# Side-chain replacements in a minibinder against a bacterial kinase

The target was a bacterial kinase, or possibly one domain of it.

Target sequence: MLYRFAHKTGSYGVSVIEEDDNQVLVQIEQVIKHPKQGDLHHPNETKNVFFHERKALSQFEKRYTSKSKLRTFNVEELDYIQSLQIAITNLENKLKEENTEHANCSLANLAQLKKDYSIQYKQNFE

Starting binder sequence: SLFDFAGLTPEEVEAIVEAQIALMRAGGLSYQQKKRLLNALLQAFYSYRDEQLLRNQQKPGREYRRLKRQLRRIYRKMRAIGKEIAAEAEQ

Predicted complex (target, then binder):
């Protein structure tokens, strides 16, 4: 059974591996929303800050979280690779509509991340 | 991933971060190599910080505040080298 889990501006479908009274261990099964790019503490800035490349959580990566952060899974269940490709495309389309300096820096980061994902998952994301 | 901080103490993570920062300052890495290294450190650190804060939130307030200060110190070191790297791109 999958749940919806938000993490650092990204959103994921997760399965529960272990749980106790206050926390759960979840495993990443798909990407729903790709993380925003740049510095979380300076979300609208590109100058004089390191513009961080932010990867989606990896397939099968495990995270502890609170039980209250798990939400109803309300999207189509997809294979992780398919879901990542779709999440990247959706973020790219949104950024192209924004046409700000921040959006353009974010698109450059995503171009590099697609090369990194291609290596990591041995499939073409470009 | 270049870095995985799971299971390490904050002191061990700080030592790794300091060693990588020293490498970035030593002058043997290209701008792109420094960016890749710092991106990897930040990604691993965000995951580590979230886990540490969640797993230790029930500790006495003094201990929890000490952990938060240590995690903030580590993060500030990475932000400092980030500013140096960003300045390289600006001329």
């Amino acid at each position: 059974m999958l749940y919806r889990f938000a993490h650092k501006t990204g959103s994921y479908g997760v399965s529960v591996i272990e749980e106790d009274d206050n926390q759960v261990l979840v495993q990443i099964e798909q990407v729903i929303k790709h993380p925003k790019q740049g510095d979380l503490h300076h979300p609208n800035e590109t100058k004089n800050v390191f513009f961080h490349e932010r990867k989606a959580l990896s397939q099968f990566e495990k995270r502890y979280t609170s039980k209250s952060k798990l939400r109803t899974f309300n999207v189509e269940e997809l294979d992780y690779i398919q879901s990542l490709q779709i999440a990247i495309t959706n973020l790219e389309n949104k950024l192209k509509e924004e046409n700000t300096e921040h959006a353009n820096c974010s698109l450059a980061n995503l171009a590099q991340l697609k090369k990194d994902y291609s290596i990591q998952y041995k499939q073409n994301f470009e | 991933s270049l870095f995985d901080f799971a299971g390490l103490t904050p002191e061990e993570v700080e030592a790794i971060v300091e060693a990588q920062i020293a490498l970035m300052r030593a002058g043997g890495l290209s701008y792109q190599q420094k960016k890749r290294l710092l991106n990897a450190l930040l990604q691993a650190f965000y995951s580590y910080r979230d886990e540490q804060l969640l797993r230790n939130q029930q500790k006495p307030g003094r201990e929890y505040r000490r952990l938060k200060r240590q995690l903030r110190r580590i993060y500030r070191k990475m932000r400092a080298i980030g500013k140096e790297i960003a300045a390289e791109a600006e001329q």

All structures and effects described here came from computational prediction, and none was measured.

## Round 1: R55E

Replacing Arg55 with glutamate in the binder's second helix left predicted binding about the same. The arginine had lain against the target's Tyr64 and formed a hydrogen bond to it, whereas the glutamate found no lasting partner. Elsewhere, binder Arg36 met target Gln112 and binder Gln43 settled against target Lys55. The arginine's contacts seemed dispensable in this setting, and the starting design remained the parent sequence.

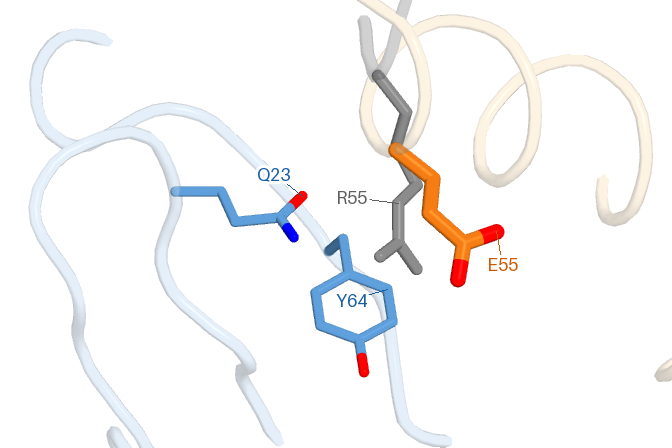
R55E near target Gln23 and Tyr64, with the old side chain in gray, the new one in orange and the target's residues in blue. Throughout, dashed lines are the polar contacts of just the one model drawn; some don't hold up in repeat predictions, and the text doesn't count them.

## Round 2: G82A and I85T

With G82A and I85T in the third helix, the binder was predicted to bind worse. Both positions faced Phe50, in a target loop. Alanine made fuller contact with the ring than glycine had, and threonine still touched it, as isoleucine had. A smaller, more polar side chain at 85 may have suited the aromatic surface less well, or the added methyl group at 82 may have crowded it. Neither replacement was kept.

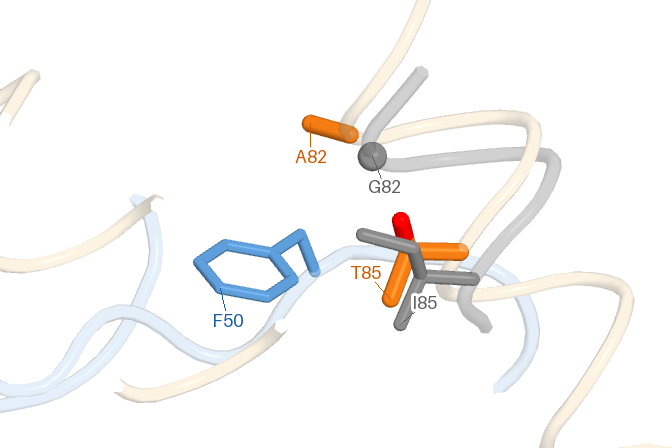
G82A and I85T beside target Phe50.

## Round 3: E51G

E51G had no appreciable effect on predicted binding. The binder's Glu51, in the second helix, had rested on target Tyr64, and glycine gave up that contact, while binder Gln43 gained one with target Lys55. The glutamate apparently contributed little on balance. The parent sequence stayed as it was.

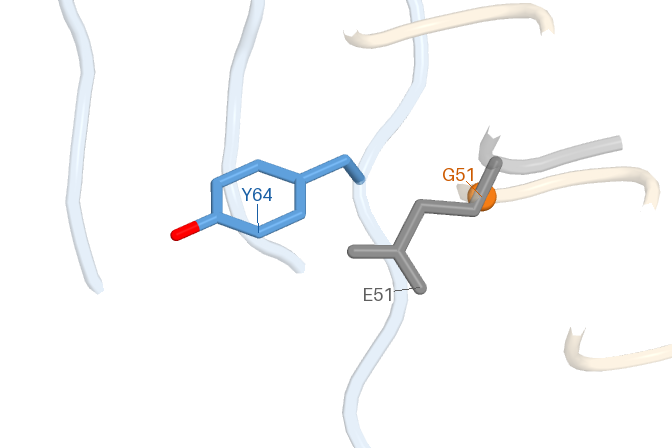
E51G next to target Tyr64.

## Round 4: N39R and L54S

Predicted binding was far weaker when N39R and L54S were made together in the second helix. The binder's Asn39 had fitted against target Phe50 and Glu53, with a hydrogen bond to the Glu53 backbone, and its Leu54 had covered target Tyr64 and Thr65. The variant could not be placed reliably on the target. Arginine may have been too long for its site, and serine offered little nonpolar surface, but the two effects could not be separated. Both replacements were discarded.

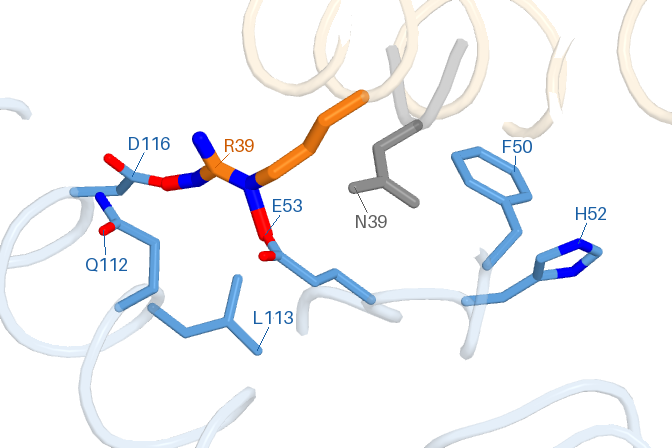
N39R with target Phe50, His52, Glu53 and Asp116 among the surrounding residues.

## Round 5: Q58S

The binder carrying Q58S was predicted to bind about as well as the parent sequence. Position 58 lay in a binder loop, where neither glutamine nor serine engaged the target persistently, which probably explained the indifference. Glutamine was retained.

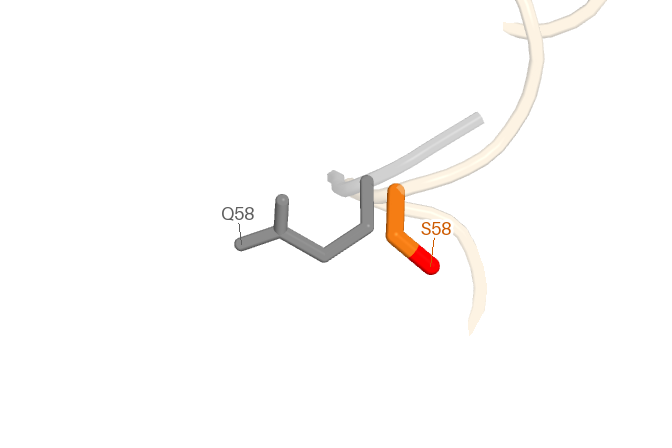
Q58S, with no target residue close enough to be drawn.

## Round 6: L54Y and R79A

Together, L54Y and R79A made little difference to predicted affinity. Tyrosine at binder position 54 preserved leucine's contacts with target Tyr64 and Thr65 and also reached target Gln23, forming a hydrogen bond. In the third helix, alanine gave up Arg79's salt bridge to target Asp39 and its hydrogen bond to target His42. A gain may have offset a loss, or neither change may have mattered much. The pair was not carried forward.

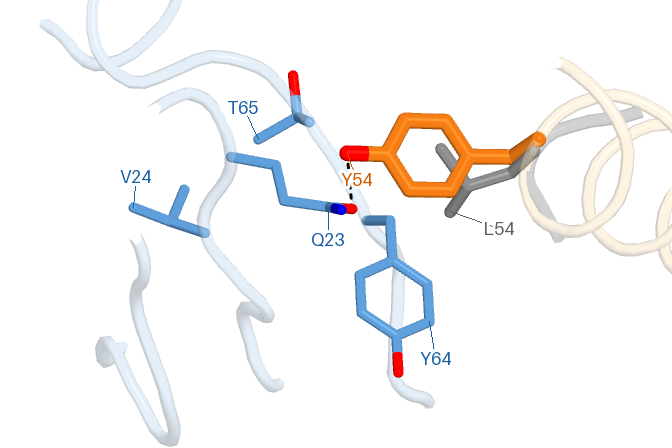
L54Y near target Gln23, Tyr64 and Thr65, with the old binder laid onto the new pose.

## Round 7: R36Y and Q43I

The predicted effect of R36Y with Q43I, both in the second helix, was negative. Tyrosine lost the salt bridge from binder Arg36 to Asp116, on a target helix, and made no stable contact in its place. Isoleucine leaned against target Lys55 but lacked the amide with which Gln43 had bonded to that residue's backbone. The binder also shifted on the target. Either lost polar link could have helped hold it in position, and the parent sequence kept both.

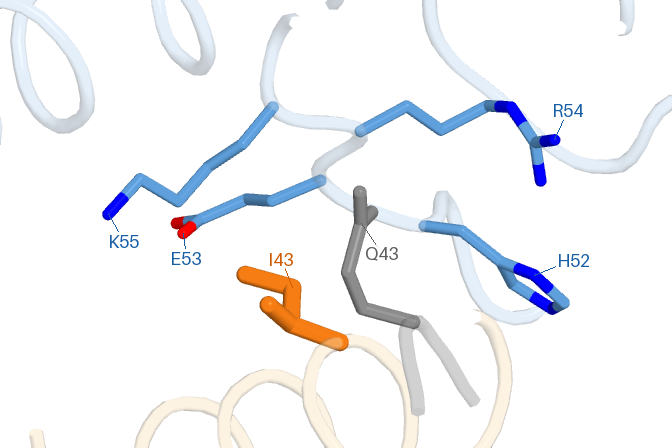
Q43I beside the target segment from His52 to Lys55.

## Round 8: L42H and D50L

Combining L42H and D50L in the second helix was expected to reduce affinity. The binder's Leu42 had spanned target Phe50 and His52, but histidine touched only His52. Its Asp50 had made a hydrogen bond to target His7 and a salt bridge to target Lys8, whereas leucine merely grazed His7.

Other contacts rearranged: binder Lys35 reached target Glu53 and Asn109, but binder Gln43 lost its bond to the target backbone. Placing a polar group on a nonpolar patch and a nonpolar group at a polar site were both plausible causes of the decline. The pair was dropped.

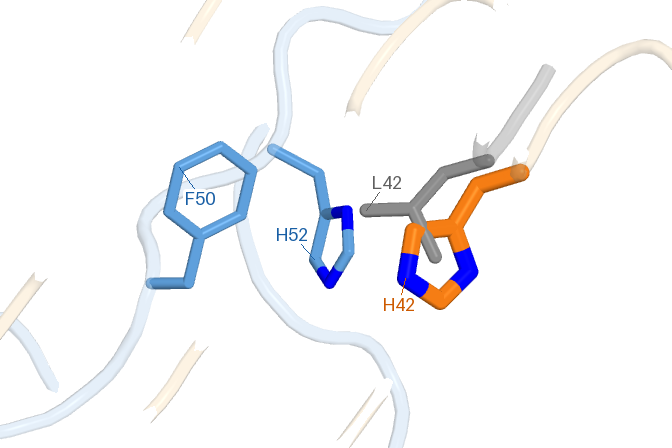
L42H facing target Phe50 and His52.

## Round 9: D50L

On its own, D50L made predicted binding much weaker. No trustworthy model of the complex emerged. Leucine could reproduce neither of aspartate's polar links to target His7 and Lys8, which suggested that this site needed a polar, probably acidic, partner. The contacts did not explain why the loss had been milder alongside L42H. Asp50 stayed in the parent sequence.

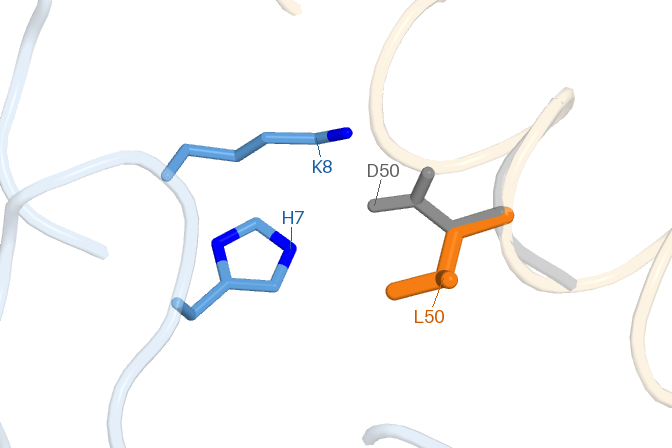
D50L near target His7 and Lys8, with the variant laid onto the earlier design's pose.

## Round 10: R79K and I85T

The third-helix pair R79K and I85T was predicted to bind worse. Binder Arg79 had engaged target Asp39 and His42, and Ile85 had lain against target Phe50, but the variant's placement was too uncertain to reveal new contacts. Lysine conserved the charge, though not arginine's hydrogen-bonding geometry. I85T had now appeared in both this pair and the unfavorable one of round 2, which cast suspicion on it without isolating it. Neither change was adopted.

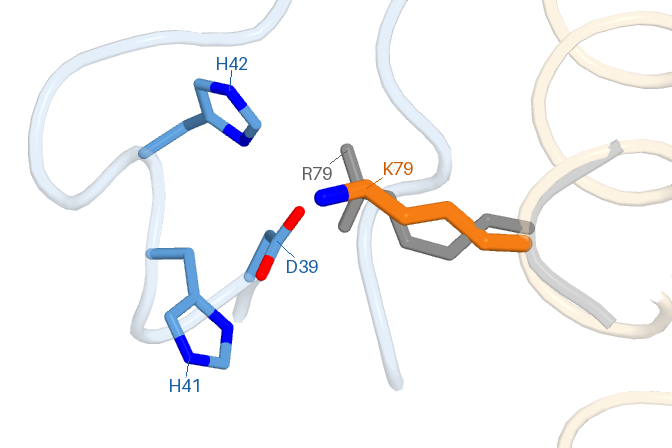
R79K near target Asp39, His41 and His42.

## Round 11: Y75L

Predicted binding was stronger with Y75L in the third helix. The tyrosine had pressed against target His41, which the smaller leucine only brushed. Meanwhile, binder Arg79 moved against His41, binder Asn39 gained a hydrogen bond to target His52, and binder Gln43 contacted target Lys55. Removing the ring may have let neighboring side chains settle more favorably. This variant became the parent sequence.

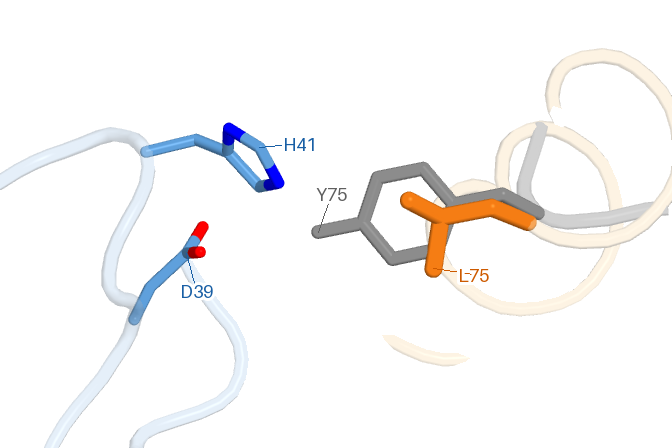
Y75L beside target Asp39 and His41.

## Round 12: N39S

N39S was expected to enhance affinity greatly. In the parent sequence, binder Asn39 had touched target Phe50, His52 and Glu53, with hydrogen bonds to the latter two. Serine kept only the contact with Glu53, including the bond to its backbone.

New contacts appeared farther away, from binder Lys35, Arg36 and Ala86 to target Asn109, Gln112 and Asn48, respectively, while binder Arg79 let go of target His41 and His42. A likely reading was that the shorter side chain preserved the useful backbone bond and allowed the helix to seat better. Ser39 joined Leu75 in the parent sequence.

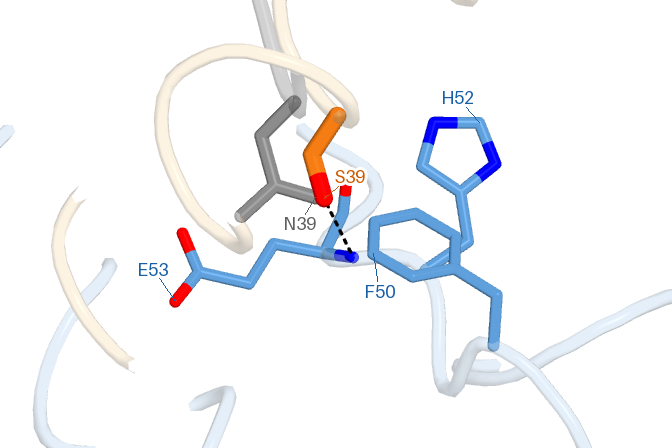
N39S against target Phe50, His52 and Glu53.

## Round 13: R79Y

The binder was predicted to bind worse after R79Y. Tyrosine exchanged arginine's salt bridge with target Asp39 for close contact with that residue and hydrogen bonds to it and to target His41. Lost charge alone was an incomplete explanation, since alanine had been tolerated here alongside L54Y. An aromatic ring may have been awkward near His41, as it had seemed at binder position 75. Arg79 was kept.

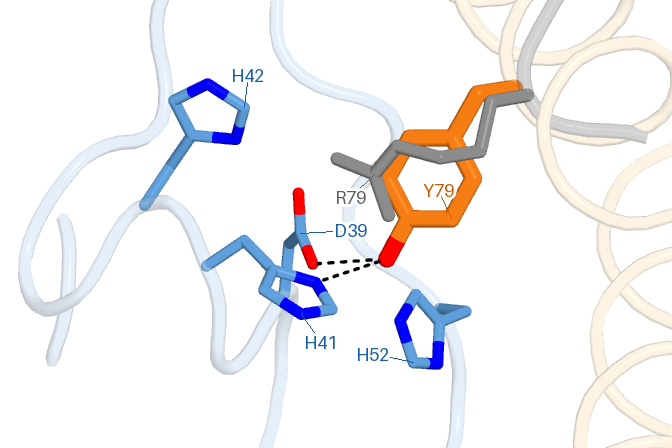
R79Y among target Asp39, His41, His42 and His52.

## Round 14: D50E and E51Q

For the adjacent replacements D50E and E51Q, the predicted effect was positive. Binder Asp50 had been paired with target Lys8. The longer glutamate instead formed a salt bridge with Arg63 and a hydrogen bond to His7, both on target strands. Glutamine at 51 maintained the contact with target Tyr64, added one with Arg63, and formed a hydrogen bond to the Tyr64 backbone.

Binder Gln43 also reached target Arg54, and binder Arg49 no longer sat near the like-charged target Lys8, although binder Arg79 lost its salt bridge. Greater reach at 50 and a hydrogen-bond donor at 51 could each have helped. Both entered the parent sequence.

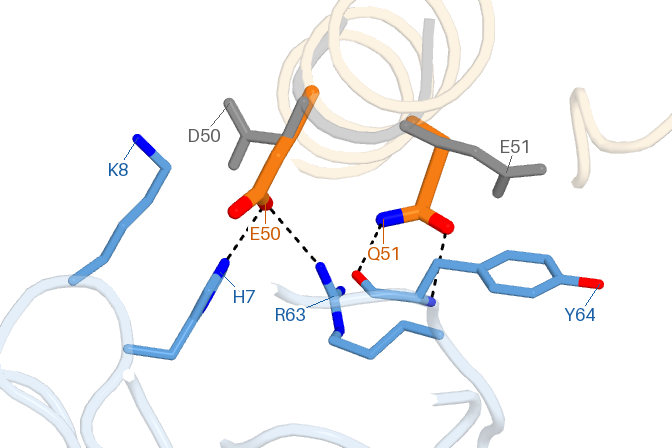
D50E and E51Q facing target His7, Lys8, Arg63 and Tyr64.

## Round 15: L54I

Predicted binding was essentially unchanged by L54I. Like leucine, isoleucine covered target Tyr64 and Thr65, but the contact and backbone hydrogen bond with target Gln23 disappeared. Binder Arg79 regained its salt bridge to target Asp39. As with tyrosine earlier, the site appeared to accept a sizable hydrophobic side chain of a different shape. Leucine remained in place.

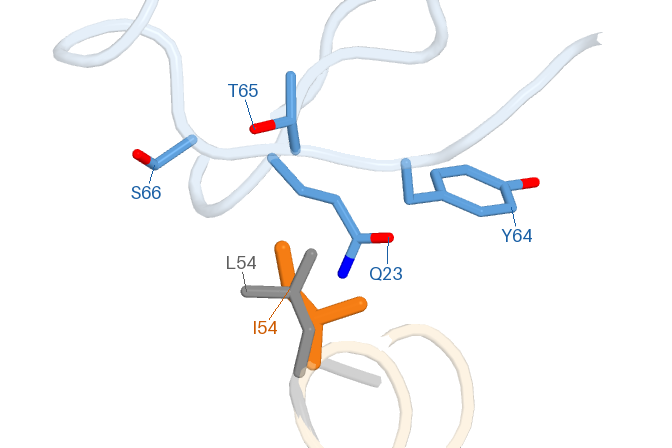
L54I near target Gln23, Tyr64 and Thr65.

## Round 16: L42I and Q43E

L42I together with Q43E gave weaker predicted binding. Isoleucine at binder position 42 touched target His52 but, like histidine before it, missed Phe50. Glutamate at 43 gained a salt bridge to target Arg54 and a hydrogen bond to His52, yet lost glutamine's contact and backbone bond with target Lys55. The new polar links apparently did not make up for one or both losses, and the parent sequence was retained.

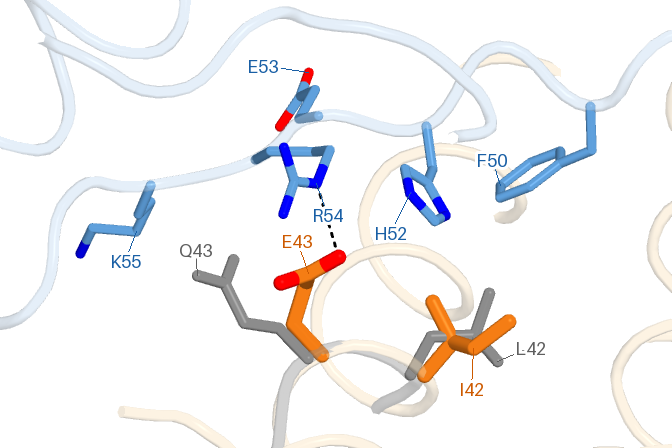
L42I and Q43E along target Phe50, His52, Arg54 and Lys55.

## Round 17: S39T and E50Q

With S39T and E50Q, the binder was predicted to bind far worse. It had no well-defined position on the target. Threonine added a methyl group where binder Ser39 had bonded to the backbone of target Glu53, and glutamine removed the charge with which binder Glu50 had paired with target Arg63. Crowding at 39 and the loss of an acid at 50 were each consistent with earlier rounds, but neither was isolated here. Both replacements were set aside.

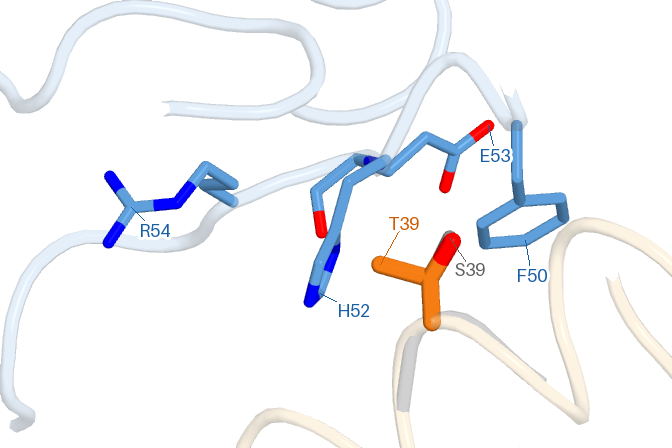
S39T near target Phe50, His52, Glu53 and Arg54, with the variant laid onto the earlier design's pose.

## Round 18: Q43W

Q43W was expected to reduce affinity sharply. Tryptophan at binder position 43 kept both the contact with target Lys55 and the hydrogen bond to its backbone, losing only the contact with target Arg54. That small difference hardly explained so large an effect, though the rigid ring may have fitted the loop poorly. Gln43 was retained.

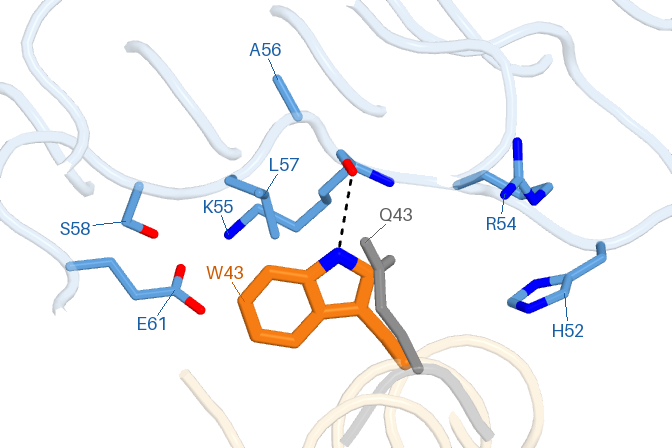
Q43W beside target His52, Arg54, Lys55 and neighboring residues.

## The resulting design

The best design overall was that of round 14, carrying N39S, D50E, E51Q and Y75L. Its modelled interface was confidently defined, and it was predicted to bind far better than the starting design.

Final binder sequence: SLFDFAGLTPEEVEAIVEAQIALMRAGGLSYQQKKRLLSALLQAFYSYREQQLLRNQQKPGREYRRLKRQLRRILRKMRAIGKEIAAEAEQ

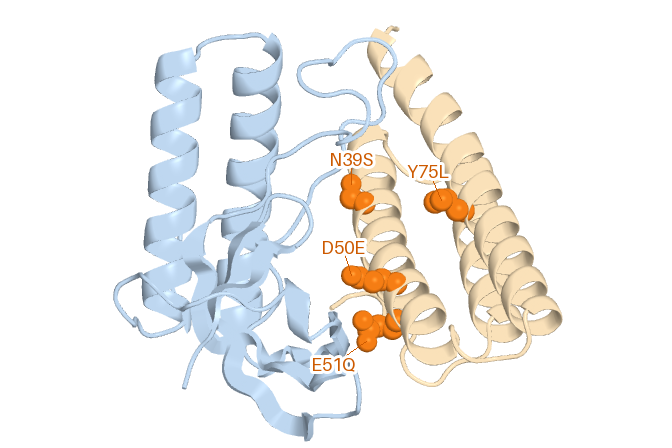
The whole final complex, with the target in pale blue, the binder in pale orange and the side chains that differ from the start as orange spheres.

## What the predictions favored for this target

The binder's second helix carried most of the interface. Against the target loop from Phe50 to Lys55, the predictions favored a small serine at binder position 39 and glutamine at 43, both bonded to the target backbone. Leucine at 42 and isoleucine at 85, supported by Lys35 and Leu38, covered the target's Phe50, while binder Arg36 paired with target Glu53 and Asp116. The preferences at 36, 42 and 85 rested on paired replacements and were less certain.

At the target's strands, the predictions favored an acid at binder position 50, best as glutamate reaching His7 and Arg63, accompanied by glutamine at 51. Position 54 accepted leucine, isoleucine or tyrosine over the target's Tyr64 and Thr65. Binder positions 55 and 58 seemed tolerant when tested in the starting design.

The clearest things to avoid were leucine at binder position 50, tryptophan at 43, and tyrosine at 75 or 79 near the target's His41. Side chains larger than serine at 39 also appeared unfavorable. Overall, the predictions favored compact side chains with well-placed polar groups over larger ones that simply touched more of the target.